Student: The target is the F0F1 ATP synthase epsilon subunit from an Alphaproteobacteria bacterium: MTKLQFELVSPEGSVLSAQVDSVRVPSSEGEFGALARHSPLMAIIATARDADSPVILEVSNDGTISQYQIEGGFVDVTPLSVSVLATQITKL

The starting nanobody, numbered sequentially, is: EVQLVESGGGLVQTGGSLRLSCTASGSLSILNAMGWYRQVPGTQYELVAGINSGGTTVYEDSVKGRFTISRDNAKNTLYLQMNSLKPEDTGMYYCAGFSKRRKKLSWGQGTQVTVSS

Predicted complex (target, then binder):
Amino acid sequence: MTKLQFELVSPEGSVLSAQVDSVRVPSSEGEFGALARHSPLMAIIATARDADSPVILEVSNDGTISQYQIEGGFVDVTPLSVSVLATQITKL
Amino acid sequence: EVQLVESGGGLVQTGGSLRLSCTASGSLSILNAMGWYRQVPGTQYELVAGINSGGTTVYEDSVKGRFTISRDNAKNTLYLQMNSLKPEDTGMYYCAGFSKRRKKLSWGQGTQVTVSS
């Protein structure tokens, strides 16, 4: 219902900048979900252990799940937005 | 477009200290989040430390207690104070910054840190 502003960026540019329902973030301390009005936090994005365990970020919007494989980075969460800063991003 | 330039790298012995600086061409205040990354050639980039505009910080486990990230908006500079350096800290260190307004991640050219045993 309530949307949150989501920014997904790499050095090559913005991959997604949109209002979305939720984001599931693969942090190094565990996966968490970010919704609108989430408490502020910063977290390191998890590092893939091997090719069979890619690090996947999920975005839920209007019943659709989009998946992105990401490398390196961190997430900055505010009540108004979630920004994921990664060195490599591949939409799956 | 914000340009970021790193400096302060060098050769240092184990147990030594270095302070890295990252100077922005524009106002640092437009950068909502910044961080330091490092890479040994042939490996993935590793986030070392991050800081947002509110001053919240995050550190990779292997550097906690040894490294301190800070930003000085008046000097348009991001710092990484590195103490108790170890050979595994060797790598090319990159400054990165994100502007929500510009929807862009800026990435510097890097400064080399080499820690000898």

Tutor: Every structure and binding effect here is computed, not measured.

Student: The first variant changes nanobody Gly50 to Ala and Thr56 to Met, both in CDR2. Gly50 grazes target Met42, and Thr56 rests against it. What happens?

Tutor: Predicted affinity is higher, so this becomes the parent sequence. Ala50 meets target Phe74, while Met56 spans target Pro40, Leu41 and Met42. Both probably cover more hydrophobic surface, though their contributions cannot be separated.

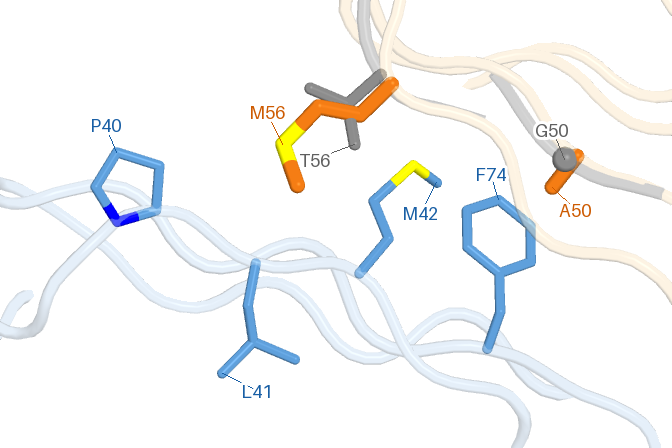
Gly50 to Ala and Thr56 to Met near target Pro40, Leu41, Met42 and Phe74, with old side chains gray, new ones orange and target residues blue. These views use one predicted model apiece and draw its polar contacts as dashes; some don't hold up in repeat predictions, and the text doesn't count them.

Student: What about Ala50 to Ile, Asn52 to Phe and, in CDR3, Leu105 to Phe? Ala50 touches target Phe74, Asn52 contacts target Met42 and hydrogen-bonds to Asp76, and Leu105 meets target Ser10 and Pro11.

Tutor: Together they are predicted to be strongly deleterious. Phe105 adds target Leu85 and Ala86, but Phe52 cannot hydrogen-bond to Asp76. It also joins Ile50 against Phe74, and our Met56 and Val58 lose contacts, suggesting crowding.

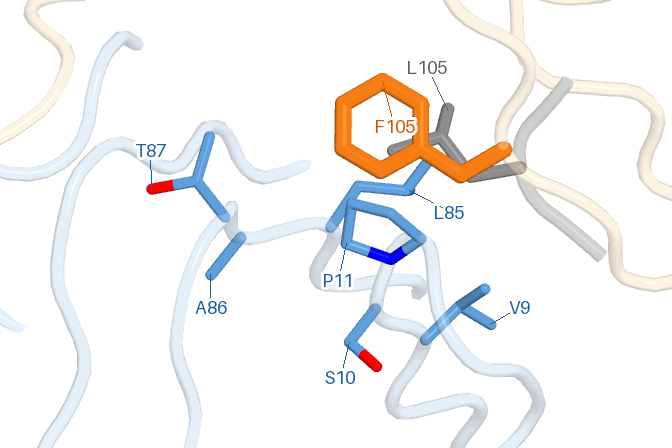
Leu105 to Phe beside target Ser10, Pro11, Leu85 and Ala86.

Student: Suppose Leu105 to Phe comes with Phe98 to Tyr instead? Phe98, in CDR3, lies against target Glu7, Val9, Ser83 and Leu85.

Tutor: That is predicted to be neutral, and the parent stays. Tyr98 keeps only Val9 and Leu85, while Phe105 adds target Val9 and Ala86. Gains and losses may cancel.

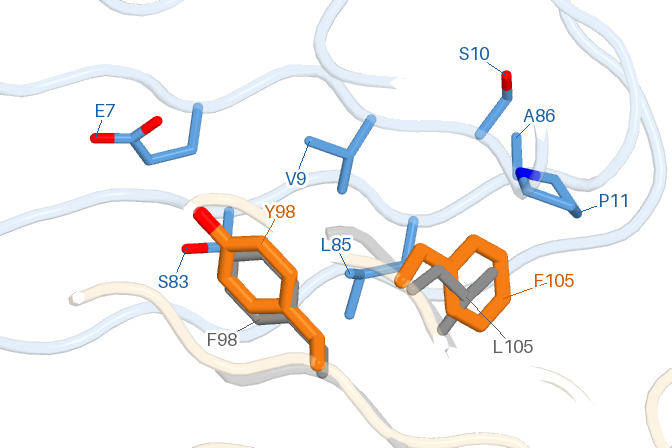
Phe98 to Tyr and Leu105 to Phe near target Glu7, Val9, Pro11 and Leu85.

Student: And Met56 to Ile, where methionine covers target Pro40, Leu41 and Met42?

Tutor: Predicted affinity is about the same, so Met56 remains. Isoleucine misses Leu41 but holds the other two, which apparently suffices.

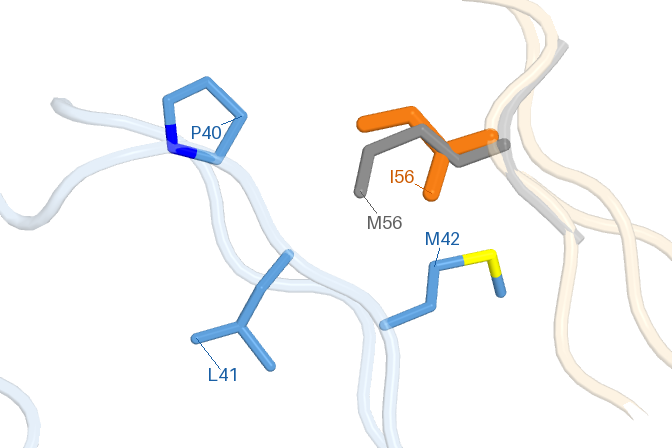
Met56 to Ile beside target Pro40, Leu41 and Met42.

Student: What of Ile51 to Pro and Thr57 to Pro? Both CDR2 residues only brush target Met42.

Tutor: Predicted affinity is far lower, and the model finds no reliable binding arrangement. Proline restricts the backbone and lacks an amide hydrogen, so the pair may distort CDR2.

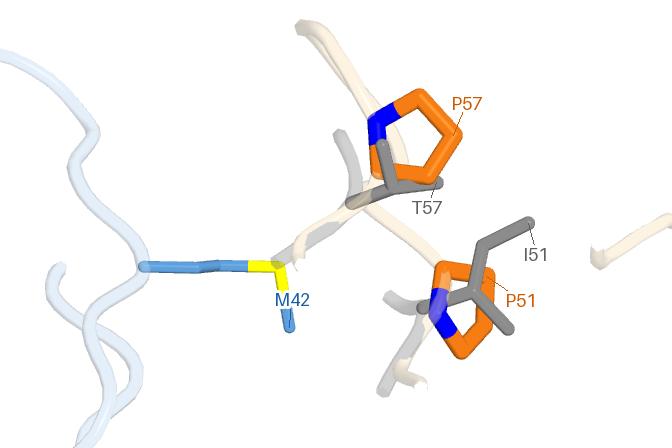
Ile51 to Pro and Thr57 to Pro near target Met42.

Student: Next come Ala33 to Gln in CDR1, Tyr59 to Ile in CDR2 and Arg102 to Tyr in CDR3. Ala33 touches target Phe74, Tyr59 skims target Ile44, and Arg102 has no lasting partner.

Tutor: The combination is predicted to be beneficial, and all three enter the parent sequence. Gln33 keeps Phe74 and hydrogen-bonds to target Asp76, while Ile59 and Tyr102 stay peripheral. That bond is the likeliest explanation, but it is not tested alone.

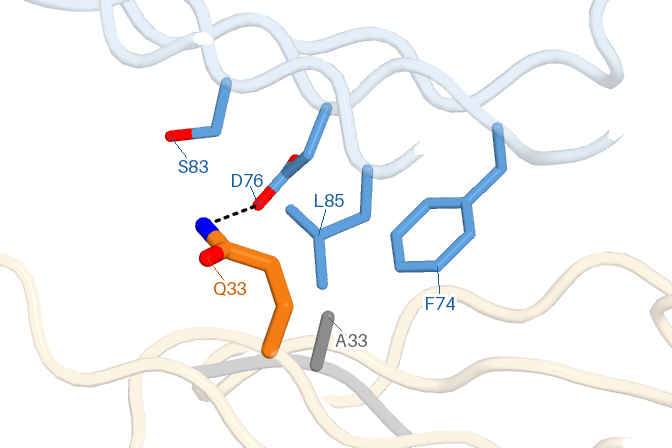
Ala33 to Gln among target Phe74, Asp76, Ser83 and Leu85.

Student: Then Gln33 to Trp, at that contact with target Phe74 and Asp76?

Tutor: Predicted affinity is lower. Tryptophan lies against target Phe74 and Leu85 but loses Asp76. A hydrogen bond seems more useful here than a large ring.

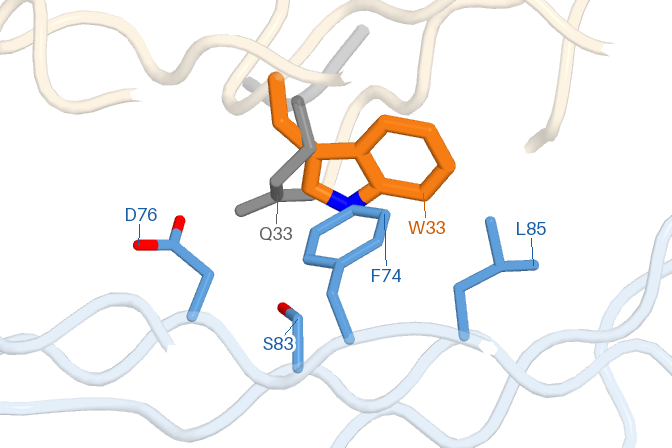
Gln33 to Trp among target Phe74, Asp76 and Leu85.

Student: How does restoring three starting residues fare: Gln33 to Ala, Met56 to Thr and Tyr102 to Arg? Gln33 bonds to target Asp76, Met56 covers target Pro40 through Met42, and Tyr102 has no stable contact.

Tutor: The reversal is predicted to be deleterious. Ala33 touches only target Phe74, and Thr56 only Met42. Either the lost bond or the reduced coverage could be responsible.

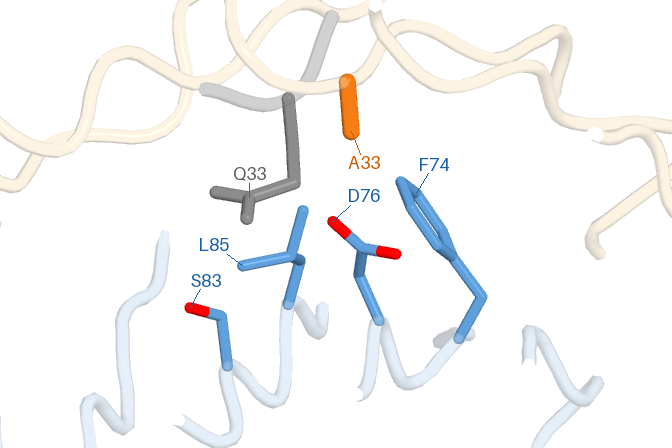
Gln33 to Ala near target Phe74 and Asp76.

Student: What about Thr57 to Tyr and Ile59 to Asn? They are on the fringes of target Met42 and Ile44, respectively.

Tutor: Predicted affinity hardly moves, and the parent is kept. The replacements remain marginal, which probably explains the tolerance.

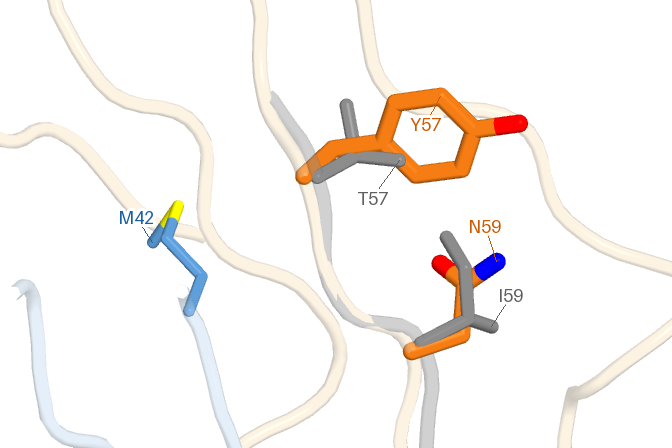
Thr57 to Tyr and Ile59 to Asn near target Met42.

Student: Now Asn52 to Asp alone. The asparagine touches target Met42 and hydrogen-bonds to Asp76.

Tutor: This edit is predicted to be deleterious. Asp52 touches both residues, but the bond disappears. The shapes are nearly identical, so the likely cause is replacing a hydrogen-bond donor with a negative charge beside negative Asp76.

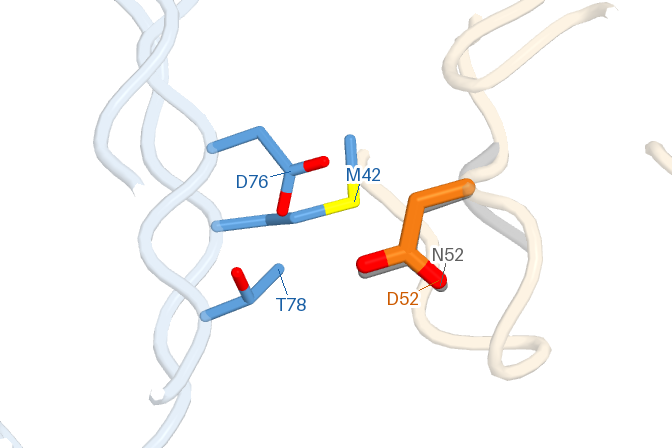
Asn52 to Asp beside target Met42 and Asp76.

Student: And Asn52 to Thr, Ile59 to Leu and Phe98 to Leu? Asn52 bonds to target Asp76, Ile59 grazes target Ile44, and Phe98 contacts target Glu7, Val9 and Leu85.

Tutor: Predicted affinity is lower. Thr52 touches only target Met42, Leu98 drops Glu7, and Leu59 stays marginal. Our Lys103 and Leu105 gain backbone hydrogen bonds to target Ser14 and Ser10, apparently too little to compensate.

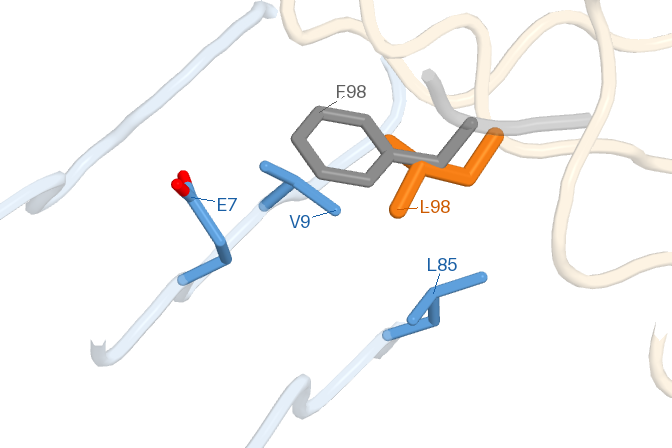
Phe98 to Leu near target Glu7, Val9 and Leu85.

Student: Consider Asn52 to Gln, Phe98 to Ile and Leu105 to Arg. The first two start with those same partners, and Leu105 rests on target Val9, Ser10 and Pro11.

Tutor: Here predicted affinity is much lower. Gln52 reaches target Asp76 without bonding, Ile98 loses Glu7, and Arg105 retains only Pro11. The longer amide may be misaligned, and arginine's charge may suit this largely nonpolar patch poorly.

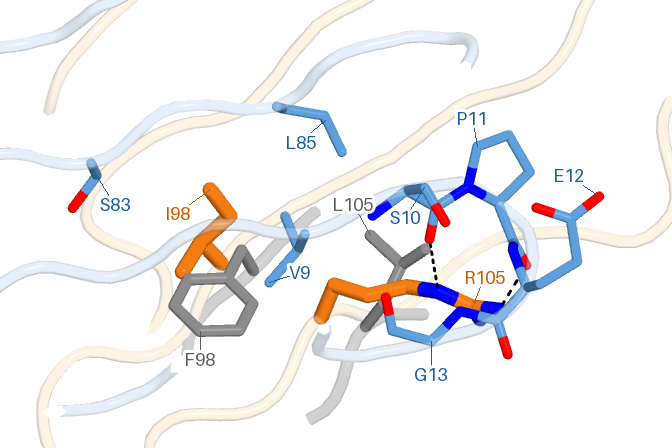
Phe98 to Ile and Leu105 to Arg near target Val9, Ser10, Pro11 and Leu85.

Student: What does Asn52 to Leu do by itself, between target Met42 and Asp76?

Tutor: It is predicted to be severely deleterious, with no trustworthy placement of the nanobody. Leucine is similar in size but offers Asp76 no hydrogen bond. Every variant replacing Asn52 fares worse, suggesting that both its donor group and its reach matter.

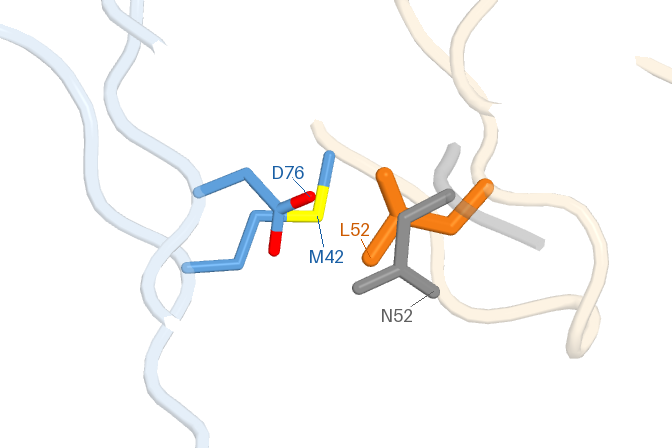
Asn52 to Leu near target Met42 and Asp76.

Student: How about Thr57 to Ser and Lys103 to Asn? Thr57 brushes target Met42, while Lys103, in CDR3, touches target Ser17 and forms a salt bridge with Glu7.

Tutor: The pair is predicted to be neutral, leaving the parent in place. Ser57 stays peripheral, and Asn103 makes a backbone hydrogen bond with target Ser14. The salt bridge may contribute little, or the new bond may offset its loss.

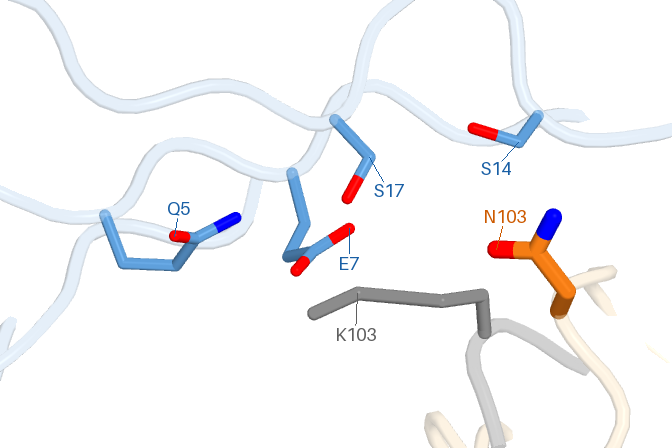
Lys103 to Asn near target Glu7, Ser14 and Ser17.

Student: And Leu105 to Met, where leucine contacts target Val9, Ser10 and Pro11?

Tutor: Predicted affinity is higher, and Met105 joins the parent sequence. It touches target Pro11 and Leu85, and our framework Trp107 gains a hydrogen bond to the Pro11 backbone. Flexible methionine may let this region settle better, though other contacts go, including the salt bridge from our Lys103.

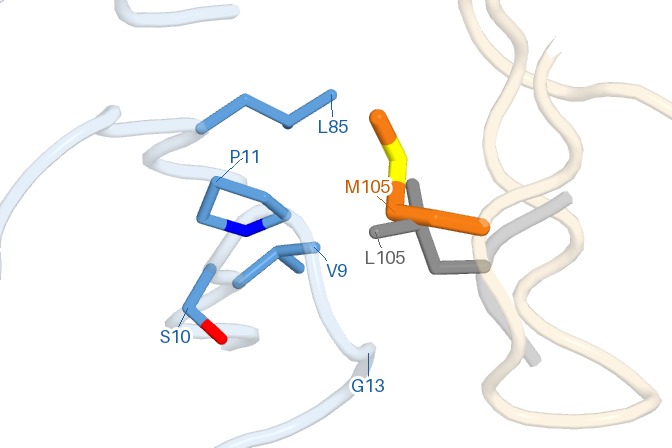
Leu105 to Met near target Val9, Ser10, Pro11 and Leu85.

Student: What about Ile51 to Trp and Lys100 to Thr? Ile51 skims target Met42, and Lys100, in CDR3, lies against target Glu7.

Tutor: These are predicted to be deleterious. Trp51 still scarcely meets the target, Thr100 has no lasting contact, and our Trp107 loses its bond to target Pro11. Removing a positive charge near Glu7 could matter, as could tryptophan's bulk.

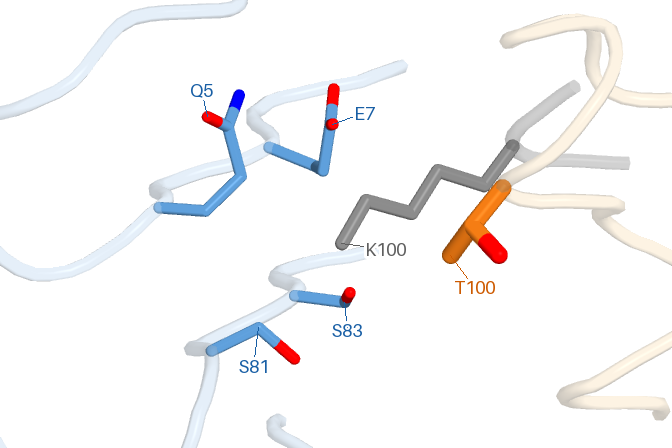
Lys100 to Thr near target Gln5, Glu7, Ser81 and Ser83.

Student: Which design comes out best overall?

Tutor: The one carrying Ala33 to Gln, Gly50 to Ala, Thr56 to Met, Tyr59 to Ile, Arg102 to Tyr and Leu105 to Met. Its interface is confidently modelled, and its predicted affinity is far higher than at the start.

Its sequence is: EVQLVESGGGLVQTGGSLRLSCTASGSLSILNQMGWYRQVPGTQYELVAAINSGGMTVIEDSVKGRFTISRDNAKNTLYLQMNSLKPEDTGMYYCAGFSKRYKKMSWGQGTQVTVSS

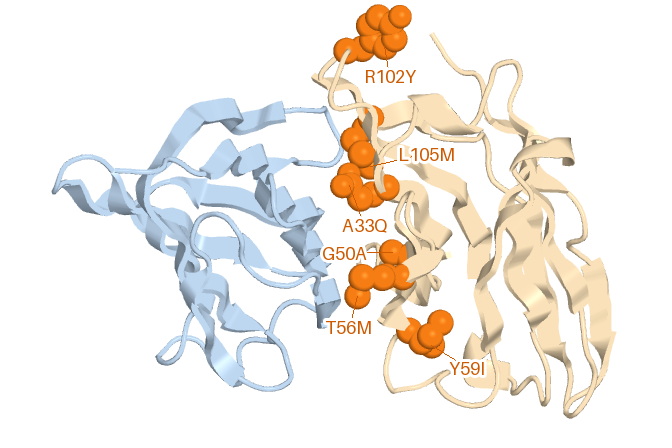
The final complex, with the target pale blue, the nanobody pale orange and side chains that differ from the start as orange spheres.

Student: So what does this target want from a binder?

Tutor: The predictions favor neutral hydrogen-bond donors facing target Asp76: nanobody Asn52 most clearly, along with Gln33. Around them they favor hydrophobic cover, with our Leu47, Ala50 and Val58 against target Phe74, and Met or Ile at position 56 over target Pro40 and Met42. In CDR3 they favor Met105 between target Pro11 and Leu85, with our Trp107 alongside, and more tentatively an aromatic residue at 98 and Lys100 near target Glu7.

Nanobody positions 57 and 59 tolerate several side chains. The predictions argue against replacing Asn52, especially with an acidic or hydrophobic residue, against tryptophan at 33, and against paired prolines at 51 and 57. Added bulk at 50 and arginine at 105 are also suspect, though each appears only alongside other edits.